The target was a MobA-like NTP transferase domain-containing protein from Rhodobacterales.

Target sequence: MRLLAGICAAGNSSRMGFDKLSTPPSLHAPDTLLRRAITAAKGHDILVALPPDTHPYFASRRAILRPSDAFICVEQADEGLSATLKSLAQAAISGGYDGFITMLADLPFVTAAHLETLVVLFETFEGTQIVRAMSQSGRDGHPVIFPASVLPEFETLTGDHGAQDLIAKYGAKRVEMPSEAATWDMDTVEDWRQM

Starting nanobody, numbered sequentially along its chain: EVQLVESGGGLVQPGGSLTLSCAASGFTVSTSTMAWYRQAPGKKRELVAGINPSGKTRYMDSVKGRFTISRDNAKNSVYLQMNSLRAEDTAVYYCATVKPISEDNPDSLRLLWGQGTLVTVSS

Backbone model:
């Protein structure tokens, strides 16, 4: 089963005053959030969604990528997460993938082990069920794996809601993770200091 | 009550082989997704291998071609054959399964773990 891991890194980082995805959280932890997200998807084909090359954070995010890291620029990224997901889903369709993994670049505690647990279950359901991470507290989070059969409907997505309407329409197998990693984003300066 | 009991860990030299066993009780292995995870000192727990009810297997890249997951339905057991062992394979190995959290919420799933068995690869 071939899966495409889409890294959603086209957002604005507007609350921080600097780019959280391309700035190391400390001098002693040099990995950026973007690099962590790419590492968590290791073992799959990876496509990083970046903002347009005119965006102020494009250059710094692009610099995090190695020559082997594939990326696309999402020209409508300022319309919200839906535009990013549409572009990544279209790449998964065009590449003939059996499933599409959505990964948010601002969730630093999601690991390859979390992702591979979801992949094992996605394959257990023969790629016919949406499978998503759920935090230990019961909140729905990321990653999410979509069957290829759902991907054409990504064209209906709007705004910053991501794929929530499609997940509600089809239902999902929700997989409990042992921590809050599936929902713990870096959203404030205080979150940043705690890394 | 679901129980998973791992055994077969031990000390082995690089290049050696070891077979881990997982005896399951309280559920049927052949109709369940089963997996082996490992945790090296100071590291996060990671998937090593999985087997689904249809018998399809999946392996982490670092163990492909060296490790084999299998099951014995008559003994309600899962195995991990580990060949060509390396120092970086040193870890506590855990057998795991996935079950609904409750009958009222069958789409919410939880990983259940055994106690683990230690594998040490050193010269």
């Amino acid at each position: 089963m071939r899966l495409l891991a889409g890294i959603c890194a086209a957002g604005n980082s507007s609350r921080m005053g600097f780019d959280k995805l391309s700035t190391p959280p400390s001098l002693h932890a040099p990995d950026t959030l973007l690099r962590r997200a790419i590492t968590a998807a290791k073992g799959h084909d990876i496509l990083v969604a970046l903002p347009p090359d005119t965006h102020p954070y494009f250059a710094s995010r692009r610099a995090i990528l190695r020559p082997s890291d594939a990326f696309i620029c999402v020209e409508q990224a300022d319309e919200g997460l839906s535009a990013t997901l549409k572009s990544l889903a279209q790449a998964a369709i065009s590449g003939g993938y059996d499933g599409f993994i959505t990964m948010l670049a601002d969730l630093p505690f999601v690991t390859a082990a979390h992702l591979e647990t979801l992949v094992v279950l996605f394959e257990t359901f023969e790629g016919t069920q949406i499978v998503r991470a759920m935090s230990q507290s019961g909140r729905d989070g990321h990653p999410v794996i979509f069957p290829a059969s759902v991907l054409p409907e990504f064209e209906t997505l709007t705004g910053d809601h991501g794929a929530q309407d499609l997940i509600a329409k089809y239902g999902a197998k929700r997989v409990e993770m042992p921590s809050e990693a599936a929902t713990w984003d870096m959203d404030t300066v205080e979150d940043w200091r705690q890394m | 009550e679901v129980q998973l009991v791992e055994s077969g860990g031990g000390l082995v030299q690089p290049g050696g082989s070891l077979t881990l066993s997982c005896a399951a009780s309280g559920f049927t292995v052949s109709t369940s997704t089963m997996a082996w995870y490992r945790q090296a000192p100071g590291k996060k727990r990671e998937l090593v291998a999985g087997i689904n009810p249809s018998g399809k297997t999946r392996y982490m890249d670092s163990v492909k071609g060296r490790f084999t997951i299998s099951r014995d339905n008559a003994k309600n057991s899962v195995y991990l054959q580990m060949n060509s062992l390396r120092a970086e394979d040193t870890a506590v190995y855990y057998c795991a399964t996935v079950k609904p959290i409750s009958e009222d919420n069958p789409d919410s799933l939880r990983l259940l773990w055994g106690q683990g068995t230690l594998v040490t690869v050193s010269s």

All structures and effects below were computed rather than measured, with each outcome drawn from a comparison of predicted interfaces.

## Round 1: D107E

The swap D107E lengthened an acidic side chain in the binder's CDR3, and the variant scored below the starting design. Asp107 had rested against the target's Lys173 and formed a salt bridge with it. Glu107 lost both contacts, keeping only the backbone hydrogen bond to the target's Arg174. The charge was unchanged, so the extra methylene probably misplaced the carboxylate. Asp107 stayed.

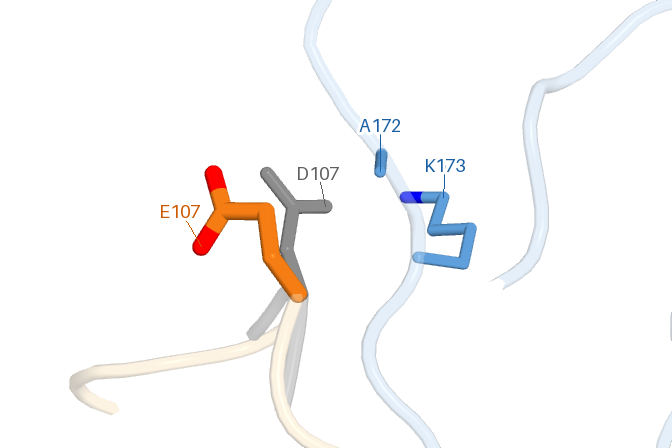
D107E beside target Ala172 and Lys173, with the old side chain in gray, the new one in orange and target residues in blue. Dashes in these pictures mark polar contacts in a single prediction; the text follows the consensus of the predictions, so the two can differ.

## Round 2: V98F

V98F put an aromatic ring into CDR3, and the predicted effect was positive. Val98 had touched only Leu121 of the target, whereas Phe98 also reached Thr117, Val120 and Val175. The ring appeared to cover more of this largely nonpolar patch between helix and strand. The binder's Leu109 meanwhile traded contact with target Phe125 for Leu121. This variant became the best design so far.

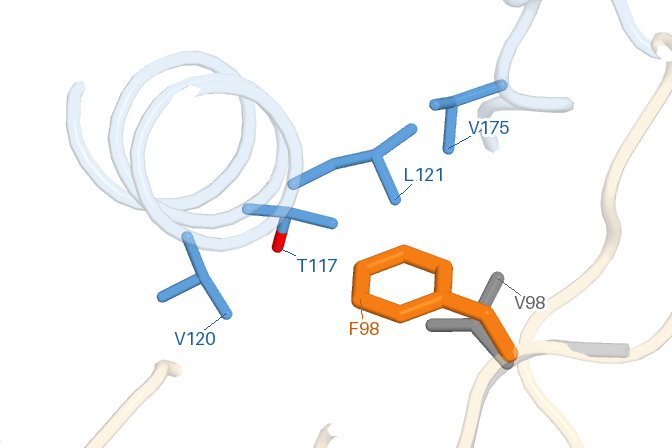
V98F among target Thr117, Val120, Leu121 and Val175.

## Round 3: D107Q

With D107Q, a neutral amide in CDR3, the design ranked lower than the best design so far. Gln107 still touched the target's Lys173 and kept the backbone bond to Arg174, but a hydrogen bond replaced the salt bridge. Elsewhere, binder Arg58 gained contact with target Glu123, and binder Thr33 lost contact with target Thr124. Both replacements for Asp107 had broken the salt bridge, suggesting that length and charge mattered together. The swap was discarded.

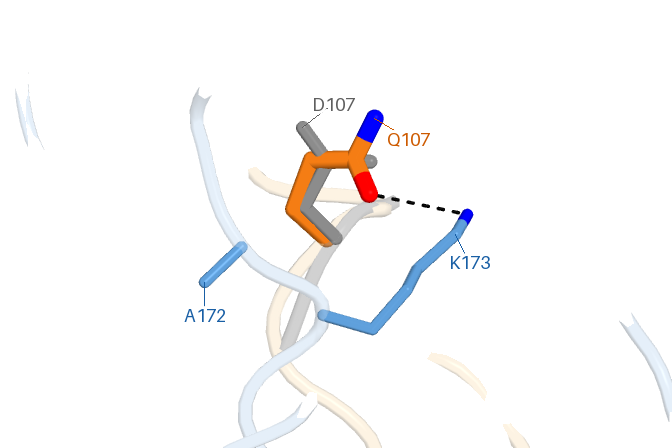
D107Q near target Ala172 and Lys173.

## Round 4: F98L

F98L exchanged the new CDR3 ring for a branched aliphatic side chain, at a large predicted loss. Leu98 retained contact with the target's Leu121 but not with Thr117, Val120 or Val175. Hydrophobicity alone seemed insufficient here without a shape that spanned the patch, and Phe98 was kept.

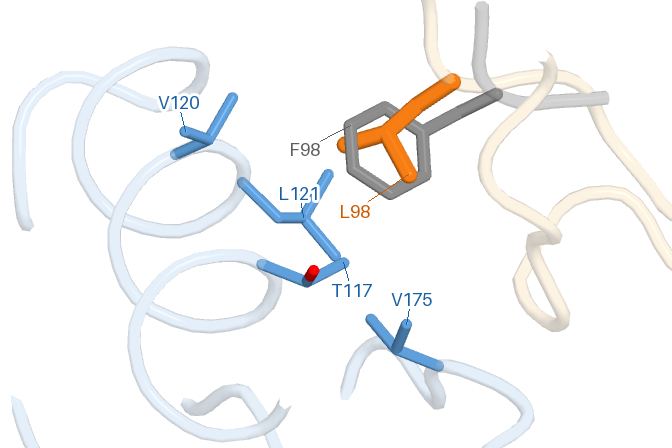
F98L with target Thr117, Val120, Leu121 and Val175.

## Round 5: R110T

The CDR3 swap R110T scored about level with the best design so far. Arg110 had formed a salt bridge with the target's Glu176, while Thr110 lay against that residue and hydrogen-bonded to it. The short, neutral side chain may have made up for the missing charge pair in this way. With no clear gain, Arg110 remained.

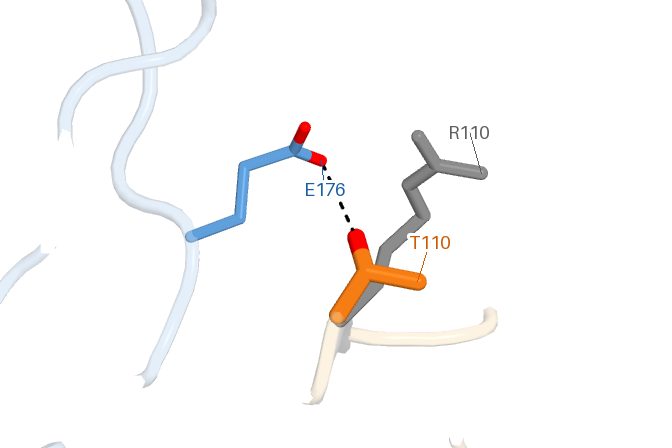
R110T next to target Glu176.

## Round 6: F98H

F98H placed a smaller, more polar ring in CDR3, and the variant was expected to be a weaker binder. Of the target residues that Phe98 had covered, His98 touched only Leu121. The binder's framework residue Tyr37 also lost its hydrogen bond to target Thr117. As with leucine, reduced coverage of the patch was a plausible cause, and the swap was dropped.

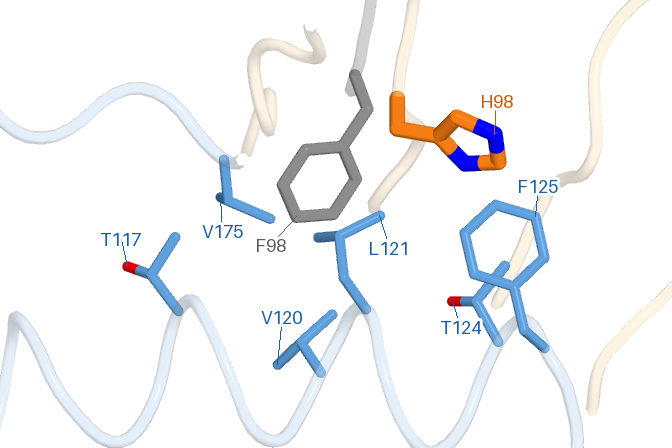
F98H amid target Thr117, Val120, Leu121, Thr124, Phe125 and Val175.

## Round 7: L109F

L109F introduced an aromatic ring farther along CDR3 and ranked higher than the best design so far. Leu109 had leaned on the target's Leu121, and Phe109 extended that contact to Phe125 and Lys173. Its backbone hydrogen bonds to Arg174 and Glu176 on the target strand persisted. The larger side chain probably filled the space between helix and strand more fully while the main chain stayed paired. The swap was carried forward alongside Phe98.

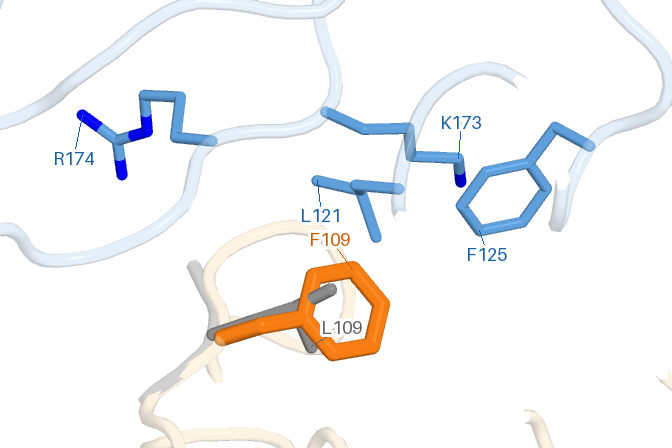
L109F beside target Leu121, Phe125, Lys173 and Arg174.

## Round 8: N52K

N52K added a positive charge to CDR2, and the predicted effect was strongly negative. Asn52 had hydrogen-bonded to the target's Glu126 and to the backbone of Glu123. Lys52 kept the latter bond, lay against Glu123 and formed a salt bridge with Glu126.

Its binder neighbors, however, lost contacts: Ser54 its hydrogen bond to Glu126, Lys56 its salt bridge to the same residue, and Arg58 its contact with target Val119. The long lysine apparently disrupted more than it contributed, and Asn52 was retained.

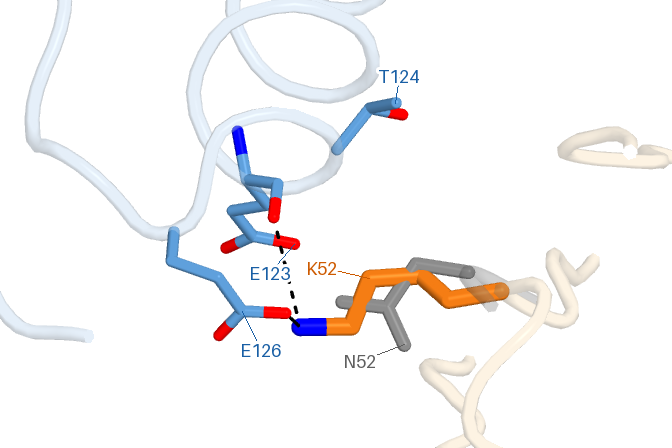
N52K near target Glu123, Thr124 and Glu126.

## Round 9: F98V

F98V restored the original CDR3 valine, now in the presence of Phe109, and brought a predicted gain. Val98 touched the target's Val120 and Leu121, giving up Thr117 and Val175. In CDR1, binder Thr33 gained contacts with target Val120 and Glu123 and a backbone hydrogen bond to Thr124. Some links disappeared: binder Leu47 to target Val120, binder Asn52 to the Glu123 backbone, and binder Lys56 to Glu126.

The preference seen in round 2 had thus reversed. Binder positions 98 and 109 both bordered Leu121, so once Phe109 occupied that region, a smaller residue at 98 may have let the target helix settle against CDR1. The variant with Val98 and Phe109 became the best design so far.

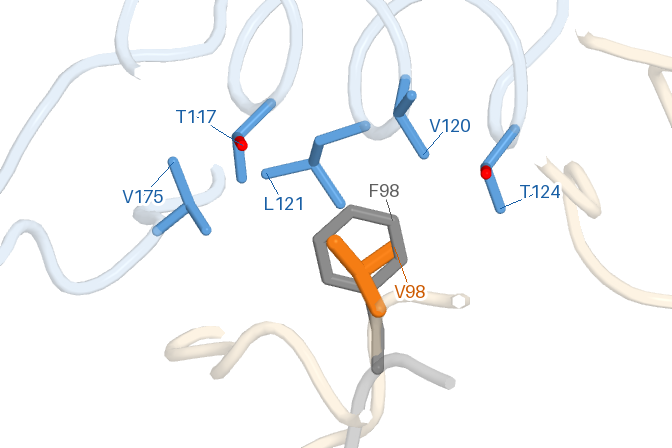
F98V among target Thr117, Val120, Leu121, Thr124 and Val175.

## Round 10: S54H

The CDR2 swap S54H scored far below the best design so far. Ser54 had held the target's Glu126 through both backbone and side-chain hydrogen bonds. His54 touched Glu126 and still hydrogen-bonded to it, but the backbone bond was gone. Binder Asn52 also lost its contacts with target Glu123 and Glu126, and binder Pro53 parted from target Thr124. The ring was probably too bulky for this closely fitted loop, and Ser54 stayed.

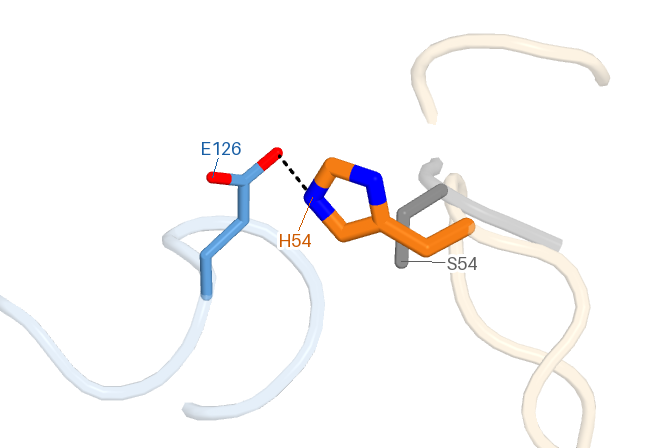
S54H beside target Glu126.

## Round 11: T33Q

T33Q lengthened a polar side chain in CDR1, and the design ranked far lower. Thr33 had nestled against the target's Val120, Glu123 and Thr124, with hydrogen bonds to Thr124 and the Val120 backbone. Gln33 merely touched Thr124, and the whole binder shifted on the target.

Binder Tyr37 picked up contacts with target Val120 and Glu123, but binder Leu47 left target Glu116, and binder Asn52 lost Glu123 and Glu126. Glutamine seemed unable to fit where the compact threonine met the helix. The swap was not kept.

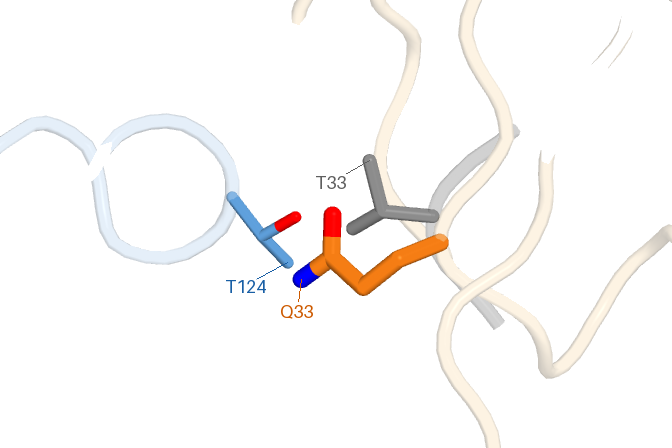
T33Q near target Thr124, with the old binder laid onto the new pose.

## Round 12: R58G

R58G removed a CDR2 side chain, giving a design expected to be a much weaker binder. Arg58 had formed salt bridges with the target's Glu116 and Glu123 while lying across Val119. Gly58 made no lasting contact with the target, and binder Asn52 switched its hydrogen bond from Glu126 to Glu123. Losing a long cationic side chain over an acidic helix face was the likely cause, although glycine's flexibility could have contributed. Arg58 remained.

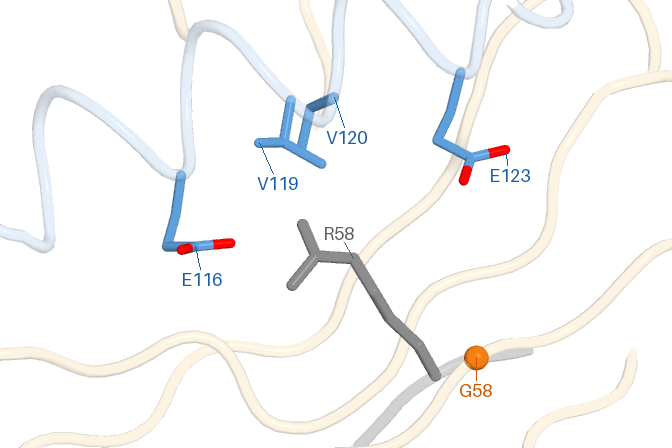
R58G with target Glu116, Val119, Val120 and Glu123.

## Round 13: I101L

I101L moved a side-chain branch in CDR3, and the predicted effect was roughly neutral. Ile101 had rested against the target's Glu176, whereas Leu101 only grazed Glu176 and Met134. The exact shape of this contact appeared to matter little, at least between these isomers. Ile101 was left in place.

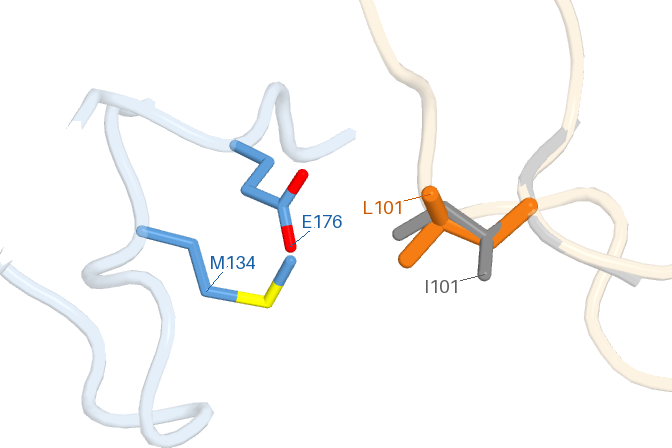
I101L near target Met134 and Glu176.

## Round 14: S54R

Placing arginine in CDR2 through S54R produced a large predicted loss. Arg54 formed a salt bridge with the target's Glu126 in place of serine's hydrogen bonds, and binder Asn52 again lost its contacts with target Glu123 and Glu126. Histidine had disturbed the same neighbor, suggesting that position 54 needed a small residue more than a complementary charge. The swap was set aside.

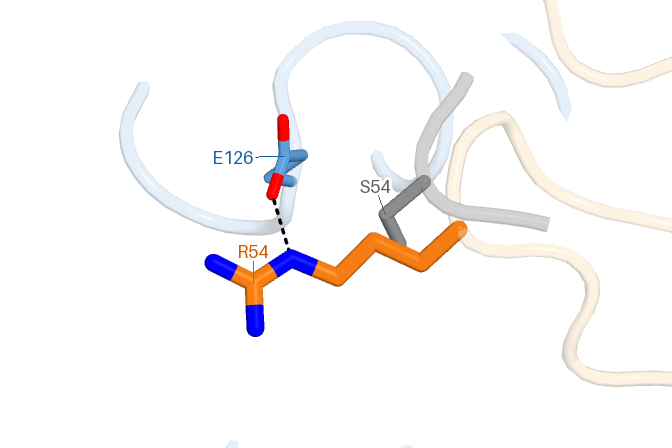
S54R next to target Glu126.

## Round 15: V98D

V98D introduced an acid into CDR3 and scored far below the best design so far. Asp98 still touched the target's Leu121 and gained a hydrogen bond to Thr124, but it lost Val120. Binder Thr33 also lost contact with target Glu123, as did binder Phe109 with target Val175. Stripping water from a carboxylate in a nonpolar patch is costly, and the new hydrogen bond probably could not repay that cost. Val98 was kept.

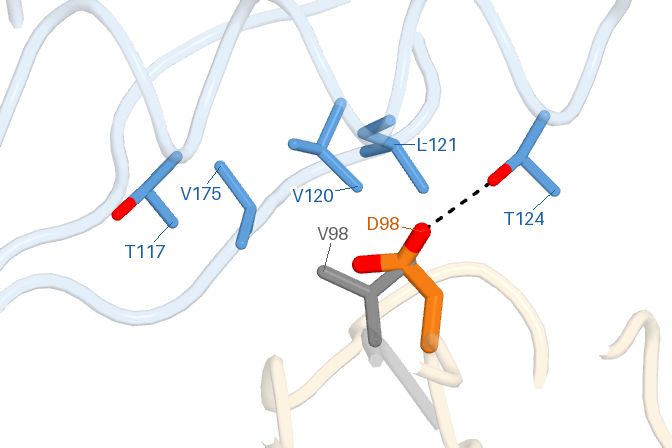
V98D among target Thr117, Val120, Leu121, Thr124 and Val175.

## The final design

The best design overall came from round 9. Because position 98 had returned to valine, it differed from the start only by L109F, yet it ranked far higher, and its interface was predicted with confidence.

Final sequence: EVQLVESGGGLVQPGGSLTLSCAASGFTVSTSTMAWYRQAPGKKRELVAGINPSGKTRYMDSVKGRFTISRDNAKNSVYLQMNSLRAEDTAVYYCATVKPISEDNPDSFRLLWGQGTLVTVSS

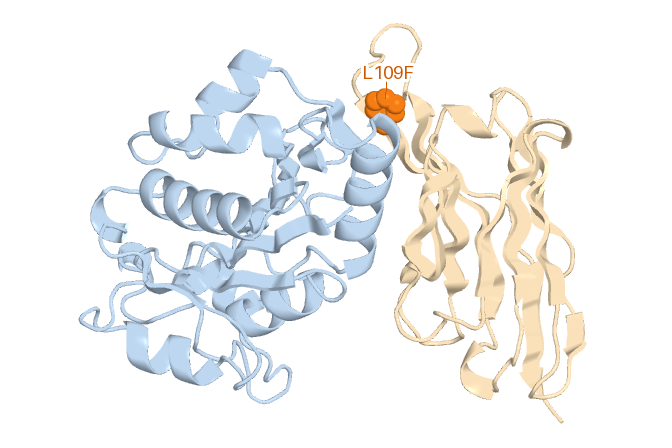
The final complex, with the target in pale blue, the binder in pale orange and the changed side chain, Phe109, as orange spheres.

Along the target strand, the predictions favored backbone pairing of CDR3 with Arg174 and Glu176, plus a short acid at binder position 107 to meet target Lys173. Between strand and helix, they favored phenylalanine at binder position 109 with a compact, nonpolar valine at 98. Phenylalanine at 98 helped only while 109 was leucine, a setting in which leucine and histidine at 98 both fell short of it.

Along the target helix and the adjoining loop, they favored the binder's small, hydrogen-bonding Thr33, its long, positive Arg58 between target Glu116 and Glu123, and its short, polar Asn52 and Ser54 around target Glu126. Binder positions 101 and 110 each tolerated the one alternative tried. The changes to avoid, by these predictions, were longer or bulkier side chains at 33, 52, 54 or 107, removal of the side chain at 58, and an acid at 98, even where a swap offered a new salt bridge or hydrogen bond.